# Shaping a nanobody to the TIR-like domain of Flavobacterium ThsB

A protein surface that mixes oily and charged side chains poses a chemical dilemma. Covering the hydrophobic groups is favourable, but any charge buried alongside them loses its water and needs a new partner. The largely helical site considered here, on the Thoeris protein ThsB TIR-like domain-containing protein from Flavobacterium, is such a surface.

Target sequence: MNIFVSYTTRNNEVTKNSLINFSNKINSFGKIFVDLIDNNSVDKQARIINELETTHLLILIKSQSTLNSDWVKFELDCAEKLNIPVIEFDITEIDALSQKEIEIKINTYCK

Starting nanobody (VHH): DVQLQASGGGSVQAGGSLRLSCVASQNISDFVYMGWYRQVPGSQRERVALISDSFSNYAGSVEGRFTISRDNAKNSIYLQMNNLKPEDSAVYYCRALASRPYWGQGTQVTVSS

Computed backbone of the complex, before any changes:
Amino acid sequence: MNIFVSYTTRNNEVTKNSLINFSNKINSFGKIFVDLIDNNSVDKQARIINELETTHLLILIKSQSTLNSDWVKFELDCAEKLNIPVIEFDITEIDALSQKEIEIKINTYCK
Amino acid sequence: DVQLQASGGGSVQAGGSLRLSCVASQNISDFVYMGWYRQVPGSQRERVALISDSFSNYAGSVEGRFTISRDNAKNSIYLQMNNLKPEDSAVYYCRALASRPYWGQGTQVTVSS
């Protein structure tokens, strides 16, 4: 299963370390794409677009600045039009929840 | 099945302008996005510009010189290319993402110094 993690780094609300930790907790579900971690492409925006086109699940890390990001809005619009399920985690949850708690939430949506 | 027809290519002197058009065979308001890509022989296709309901995006090499626009009533997108440079010479392709990606046939742009 290809999982796309959508987030914004505006106002330092989401950090690379939080994203690495979260990615490690969910890697059992399949291939995880996090732009800040996984995107070493020459055209980084083209890579984001290509990964999104092959995504089976979008995980949104929600923060106060989330809907102010044009890229997050684009990613959510794509998910809607491509019928990709969206699961939301609040930024305060991604470090606080255990791996098991995160897995339960994902499995509940994927039933 | 989506068909995309690109047009408006041609030859122009450096500093000149061209406007590309792409007409879709169905309602483009249902698409996830549309855009322009370009290819020089021997290279991969590269993104030039994208447009969706919420967003326009440009490659860094064309930002400030090219403008993408959309006309839903005509099922068309456009690329206004100003201040053209020899490195802009390529085949330009229209691309649309609906349930899957679709490509138009290319239109040649040639910019002479």

All structures and binding outcomes described here come from computation, not from measurement. Residues are numbered sequentially along each chain, rather than by an antibody scheme. Swaps are always in the nanobody, and each design is compared with its parent, the best design up to that point.

## Leu97Phe

Leu97 lies in CDR3, one of the nanobody's three binding loops. It has no assignable contacts, because the starting design finds no reliable pose. With phenylalanine here, the nanobody is a better predicted binder and becomes the parent. Phe97 rests against the target's Glu53 and Leu82, and its broad ring plausibly covers both the leucine and the hydrocarbon stem of the glutamate.

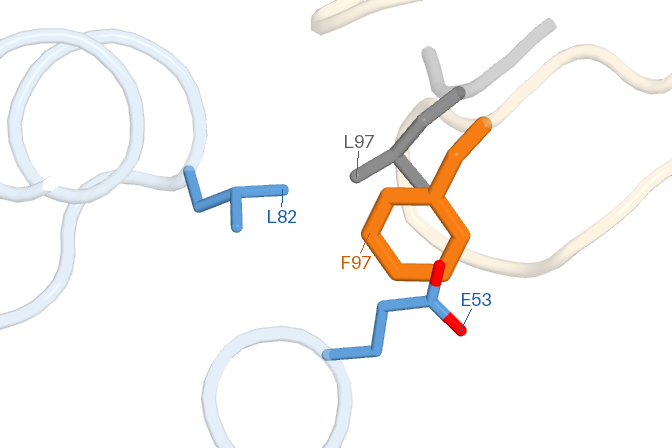
Leu97Phe beside target Glu53 and Leu82, with the old side chain in gray, the new one in orange and target residues in blue. The close-ups each come from a single predicted structure, whose polar contacts are dashed; the text goes by what most predictions agree on, which may be fewer bonds.

## Ser99Glu

Ser99, also in CDR3, only grazes the target's Leu82. Predicted binding is essentially unchanged by glutamate, so the parent stays. Glu99 makes no lasting contact and probably faces solvent, where a charge costs little. The nanobody's Tyr33 also loses touch with target Cys78, without evident penalty.

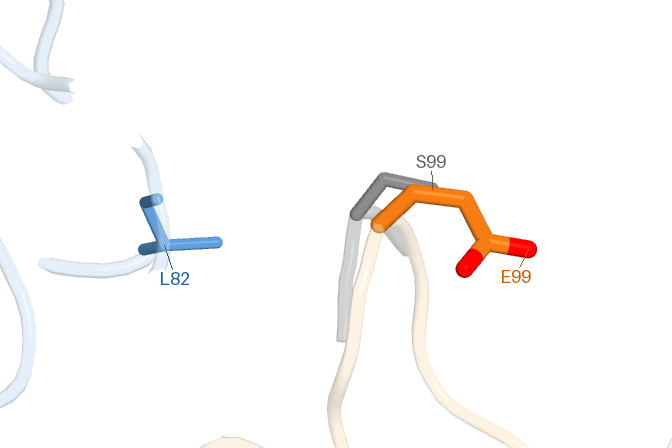
Ser99Glu near target Leu82.

## Tyr33His

In CDR1, Tyr33 packs against the target's Ile49, Glu53, Phe74 and Cys78 and hydrogen-bonds to Glu53. The modelled interface improves with histidine, which is carried forward. His33 keeps the hydrogen bond and the Phe74 contact while giving up the others. A smaller polar ring may satisfy the glutamate with less crowding, although the contacts alone do not explain the gain.

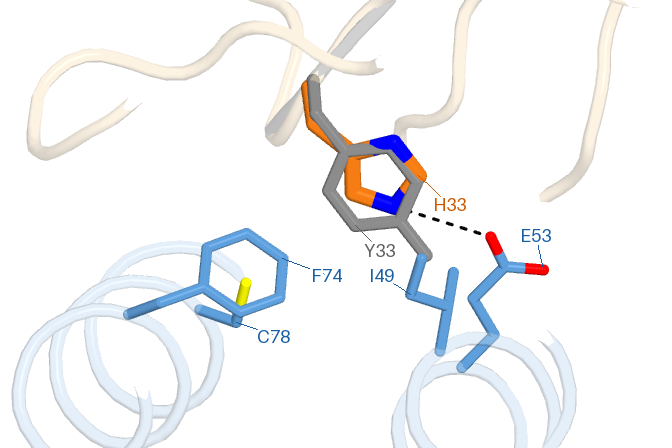
Tyr33His among target Ile49, Glu53, Phe74 and Cys78.

## Asn57Leu

Asn57 in CDR2 hydrogen-bonds to the target's Gln45 and leans on Trp71. The leucine design is predicted to bind far worse and is set aside. No dependable pose remains. Leucine resembles asparagine in size but its side chain cannot hydrogen-bond, so it probably deprives Gln45 of a partner.

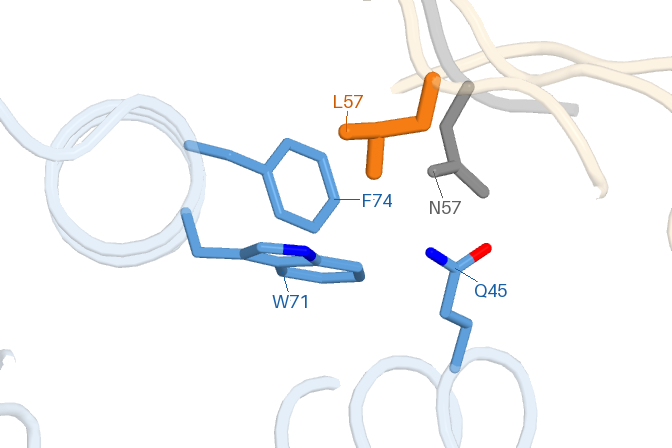
Asn57Leu with target Gln45, Trp71 and Phe74.

## Ser52Ala

Ser52, in the same loop, sits against the target's Phe74. Alanine gives a better predicted binder, and this design becomes the parent. Ala52 touches the same ring, so the likely benefit is the removal of a hydroxyl group that is costly to bury against a nonpolar surface.

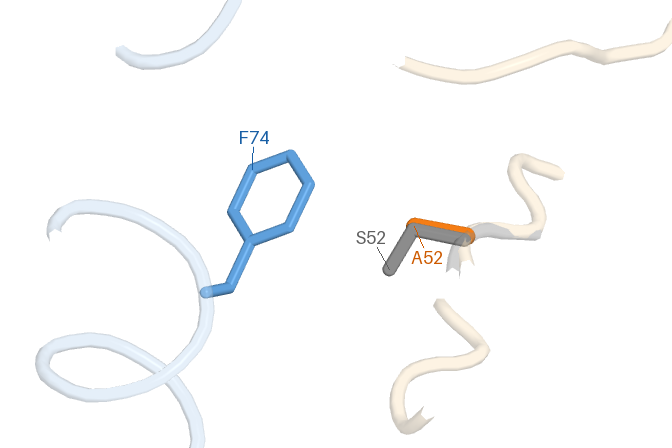
Ser52Ala beside target Phe74.

## Asn57Thr

This swap again replaces the CDR2 asparagine that contacts target Gln45 and Trp71. Predicted binding holds about level, and the parent keeps Asn57. Threonine reproduces both the hydrogen bond and the packing. Set beside the leucine result, this suggests that a small polar side chain matters more than the amide itself.

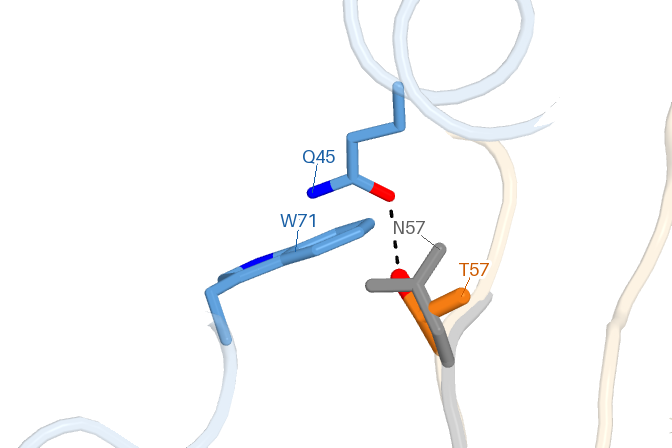
Asn57Thr with target Gln45 and Trp71.

## Phe97Leu

Phe97, which covers target Glu53 and Leu82, reverts to leucine in a parent that now carries His33 and Ala52. The modelled interface deteriorates sharply, and phenylalanine stays. Leu97 reaches the same two residues, but elsewhere the nanobody's Val32 gains contact with target Lys81 and its framework Arg47 loses a hydrogen bond to target Gln45. Leucine may fill the space less completely and let the whole nanobody shift.

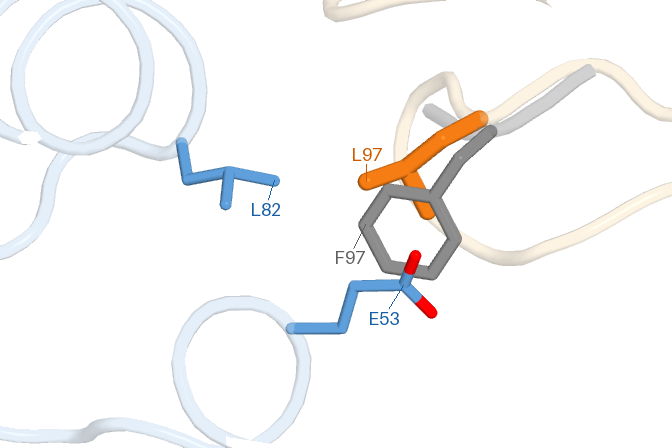
Phe97Leu beside target Glu53 and Leu82.

## Phe55Leu

Phe55 in CDR2 packs against the target's Asp70, Trp71 and Phe74. Leucine makes a poorer predicted binder and is not kept. It touches all three residues, and the neighbouring nanobody Ser54 even gains a contact with target Lys73 and a hydrogen bond to the backbone of Phe74. These additions apparently cannot replace a flat ring lying against two aromatic partners.

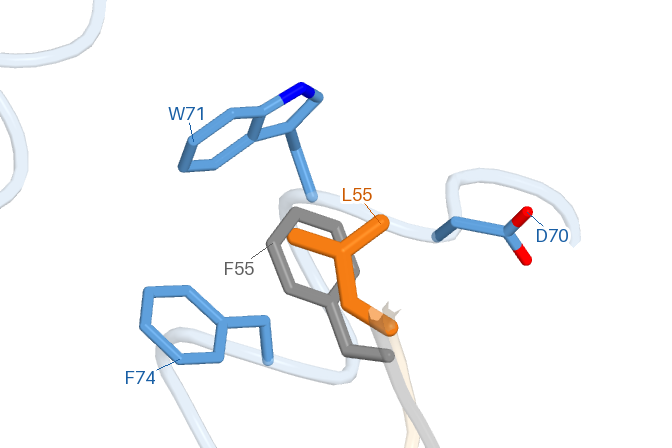
Phe55Leu among target Asp70, Trp71 and Phe74.

## His33Ile

His33 in CDR1 hydrogen-bonds to target Glu53 and touches Phe74. With isoleucine, the design is predicted to bind much worse, so histidine remains. The model no longer settles on a reliable pose. Tyrosine and histidine both offer a ring and a hydrogen-bond donor, whereas isoleucine offers neither and may leave the glutamate covered but unsatisfied.

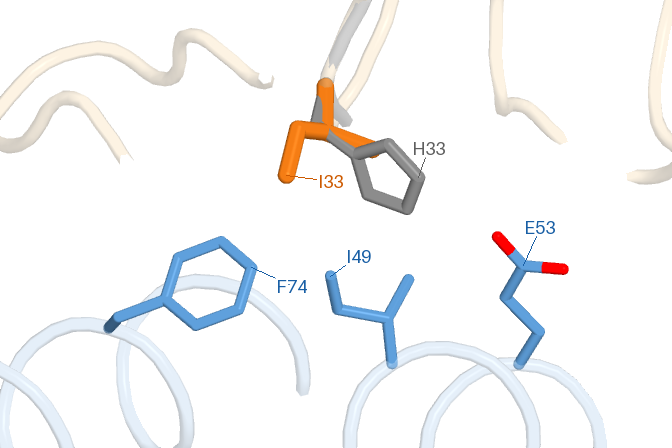
His33Ile laid onto the parent's pose, with target Ile49, Glu53 and Phe74.

## Phe97Trp

The CDR3 phenylalanine over target Glu53 and Leu82 is enlarged to tryptophan. The result is a far poorer predicted binder, which is discarded. It has no well-defined pose, perhaps because the fused rings are too large for the space. Aromatic character alone does not seem sufficient.

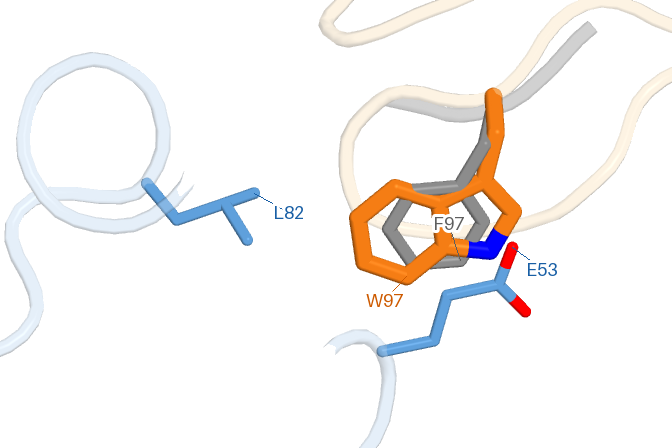
Phe97Trp near target Glu53 and Leu82.

## Phe97Ser

Here serine replaces the same ring, again opposite target Glu53 and Leu82. The modelled interface deteriorates severely, and the parent is unchanged. This design also lacks a trustworthy pose, and a short polar side chain presumably leaves Leu82 uncovered. The four residues examined at this position point to a close requirement for phenylalanine's size and shape.

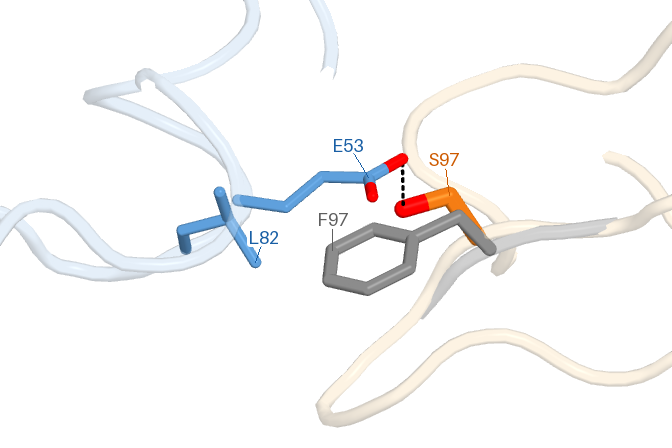
Phe97Ser near target Glu53 and Leu82.

## Phe55Tyr

This swap adds a hydroxyl to the CDR2 ring that lies against target Asp70, Trp71 and Phe74. The design is predicted to bind far worse and is dropped. Tyr55 still packs on Asp70 and Phe74 but now hydrogen-bonds to Trp71. Meanwhile, the nanobody's His33 loses target Phe74, and its Asn57 loses both Gln45 and Trp71. Accommodating the hydroxyl seems to displace the loop, so the new bond comes at the expense of established contacts.

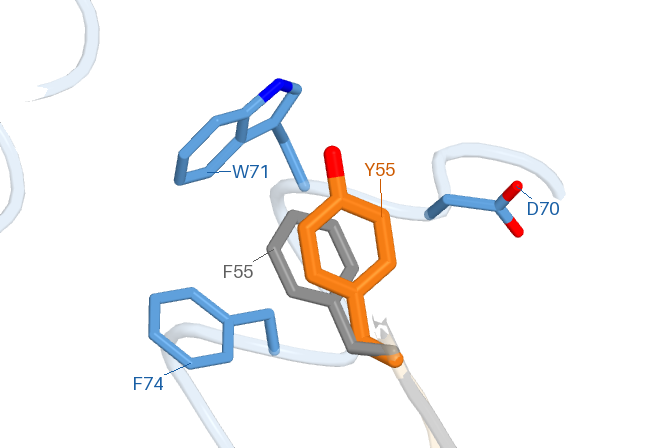
Phe55Tyr among target Asp70, Trp71 and Phe74.

## Leu50Phe

Leu50, at the start of CDR2, contacts the target's Ile49 and Phe74. Phenylalanine yields a poorer predicted binder, so leucine stays. Phe50 keeps both contacts, but the hydrogen bond from nanobody Asn57 to target Gln45 disappears. The extra bulk may push that part of the loop away.

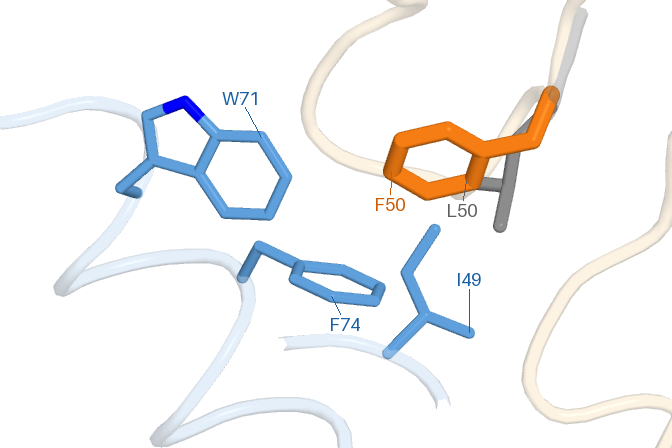
Leu50Phe with target Ile49, Trp71 and Phe74.

## Arg95Val

Arg95 in CDR3 forms a salt bridge with the target's Glu53. On changing it to valine, the modelled interface deteriorates greatly, and arginine is retained. No reliable pose is found. Valine has neither the reach nor the charge to pair with Glu53, which probably needs a counter-charge when His33 and Phe97 of the nanobody enclose it.

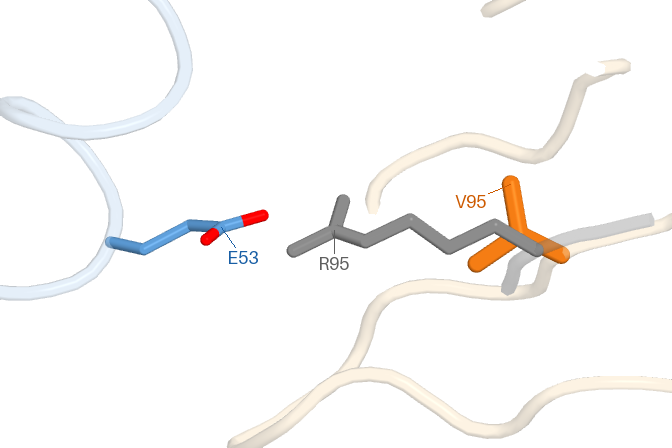
Arg95Val near target Glu53.

## Phe31Leu + Phe55Trp + Tyr58Glu

Phe31 in CDR1 brushes the target's Lys81. In CDR2, Phe55 packs against target Asp70, Trp71 and Phe74, while Tyr58 lightly touches Gln45. The combined design is predicted to bind far worse, and none of its swaps is kept. It has no dependable pose. Tryptophan may crowd a position that already responds poorly to tyrosine, but the loss cannot be assigned to any one swap.

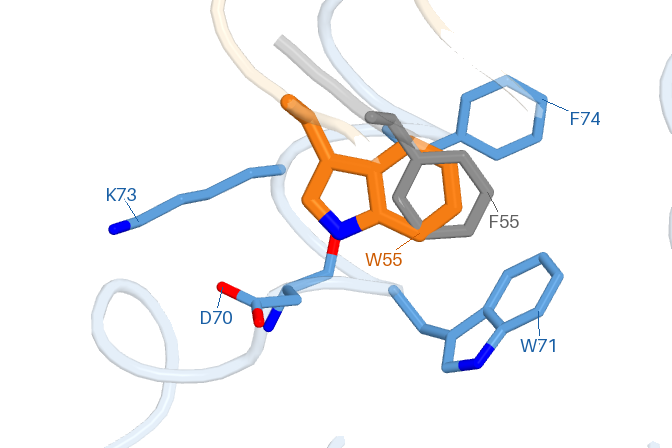
Phe55Trp among target Asp70, Trp71, Lys73 and Phe74.

## Leu50Val + Asn57Thr + Ala98Leu

In CDR2, Leu50 contacts target Ile49 and Phe74, and Asn57 engages Gln45 and Trp71. Ala98 in CDR3 only skims target Leu82. Together the swaps give a better predicted binder, which becomes the parent.

Val50 keeps only the Ile49 contact, Thr57 preserves both of asparagine's interactions, and Leu98 remains marginal. Elsewhere, the backbone of nanobody Ser29 gains a hydrogen bond to target Lys81, and His33 now reaches target Ile49. A smaller residue at position 50 may let the surfaces settle closer, consistent with the result for phenylalanine there. However, only Asn57Thr has been examined alone, with no clear effect, so the credit belongs to the combination.

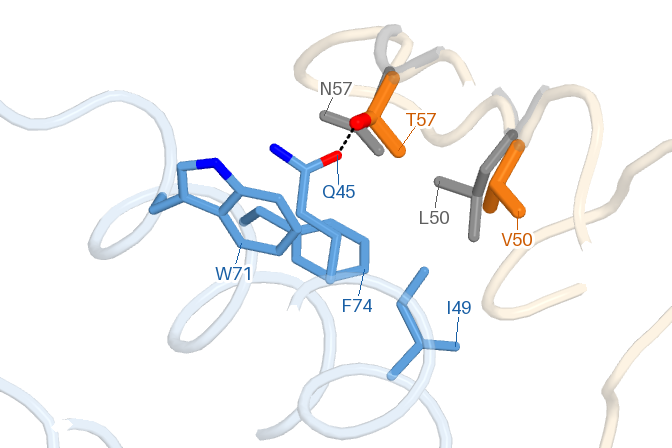
Asn57Thr and Leu50Val with target Gln45, Ile49, Trp71 and Phe74.

## Ser29Tyr + Asp53Asn + Phe55Trp

The target's Lys81 hydrogen-bonds to the backbone of Ser29 in CDR1 and forms a salt bridge with Asp53 in CDR2. Phe55 in this parent rests on target Trp71 and Phe74. The triple swap is a much poorer predicted binder, and the parent stands.

Tyr29 retains the backbone bond, while Asn53 reduces the salt bridge to a hydrogen bond. Trp55 keeps both aromatic contacts and adds packing and a hydrogen bond with target Asp70. The lost charge pair and the larger ring are both plausible causes, but neither is isolated.

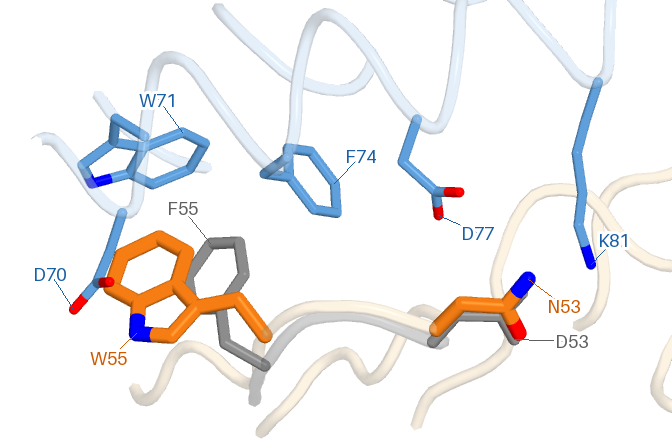
Phe55Trp and Asp53Asn with target Asp70, Trp71, Phe74, Asp77 and Lys81.

## The resulting nanobody

The best design carries Tyr33His + Leu50Val + Ser52Ala + Asn57Thr + Leu97Phe + Ala98Leu. It is predicted to bind far better than the starting nanobody, and its interface is modelled with confidence.

Final sequence: DVQLQASGGGSVQAGGSLRLSCVASQNISDFVHMGWYRQVPGSQRERVAVIADSFSTYAGSVEGRFTISRDNAKNSIYLQMNNLKPEDSAVYYCRAFLSRPYWGQGTQVTVSS

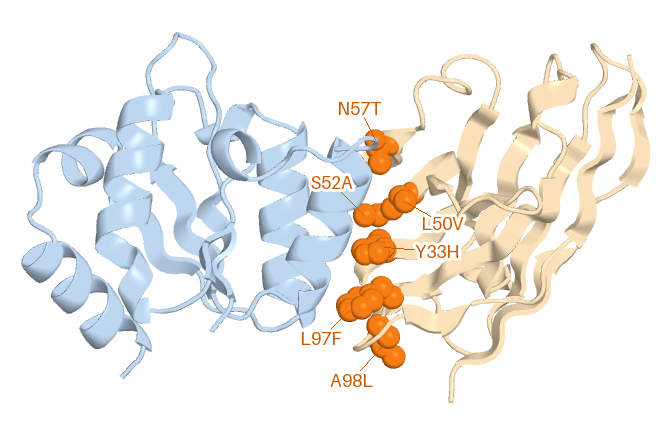
The whole final complex, with the target in pale blue, the nanobody in pale orange and side chains that differ from the start as orange spheres.

## What this target asks of a binder

The predictions favour closely fitted nonpolar side chains over the target's hydrophobic patches. Phenylalanine is preferred at nanobody position 55, against target Trp71 and Phe74, and at position 97, against Glu53 and Leu82. Between them, alanine at 52 suits Phe74, and valine at 50 meets Ile49, although valine's support comes only from a combined design.

They also favour partners for the target's polar groups. Target Glu53 is served by the positive charge of Arg95 and the polar ring of His33, while target Gln45 is suited by asparagine or threonine at 57. Target Lys81 pairs with the nanobody's Asp53 and the backbone of Ser29 and Phe31. Contacts not probed by any swap complete the modelled interface: nanobody Val32 covers target Cys78 and Leu82, Ser54 hydrogen-bonds to Asp77, and framework Arg47 engages Asp43, Gln45 and Ala46.

The predictions argue against aliphatic replacements for the polar residues at 33, 57 and 95, extra bulk at 50, and any of the tested substitutes for phenylalanine at 55 and 97. At this site, they favour fit and polar pairing over simply adding contacts.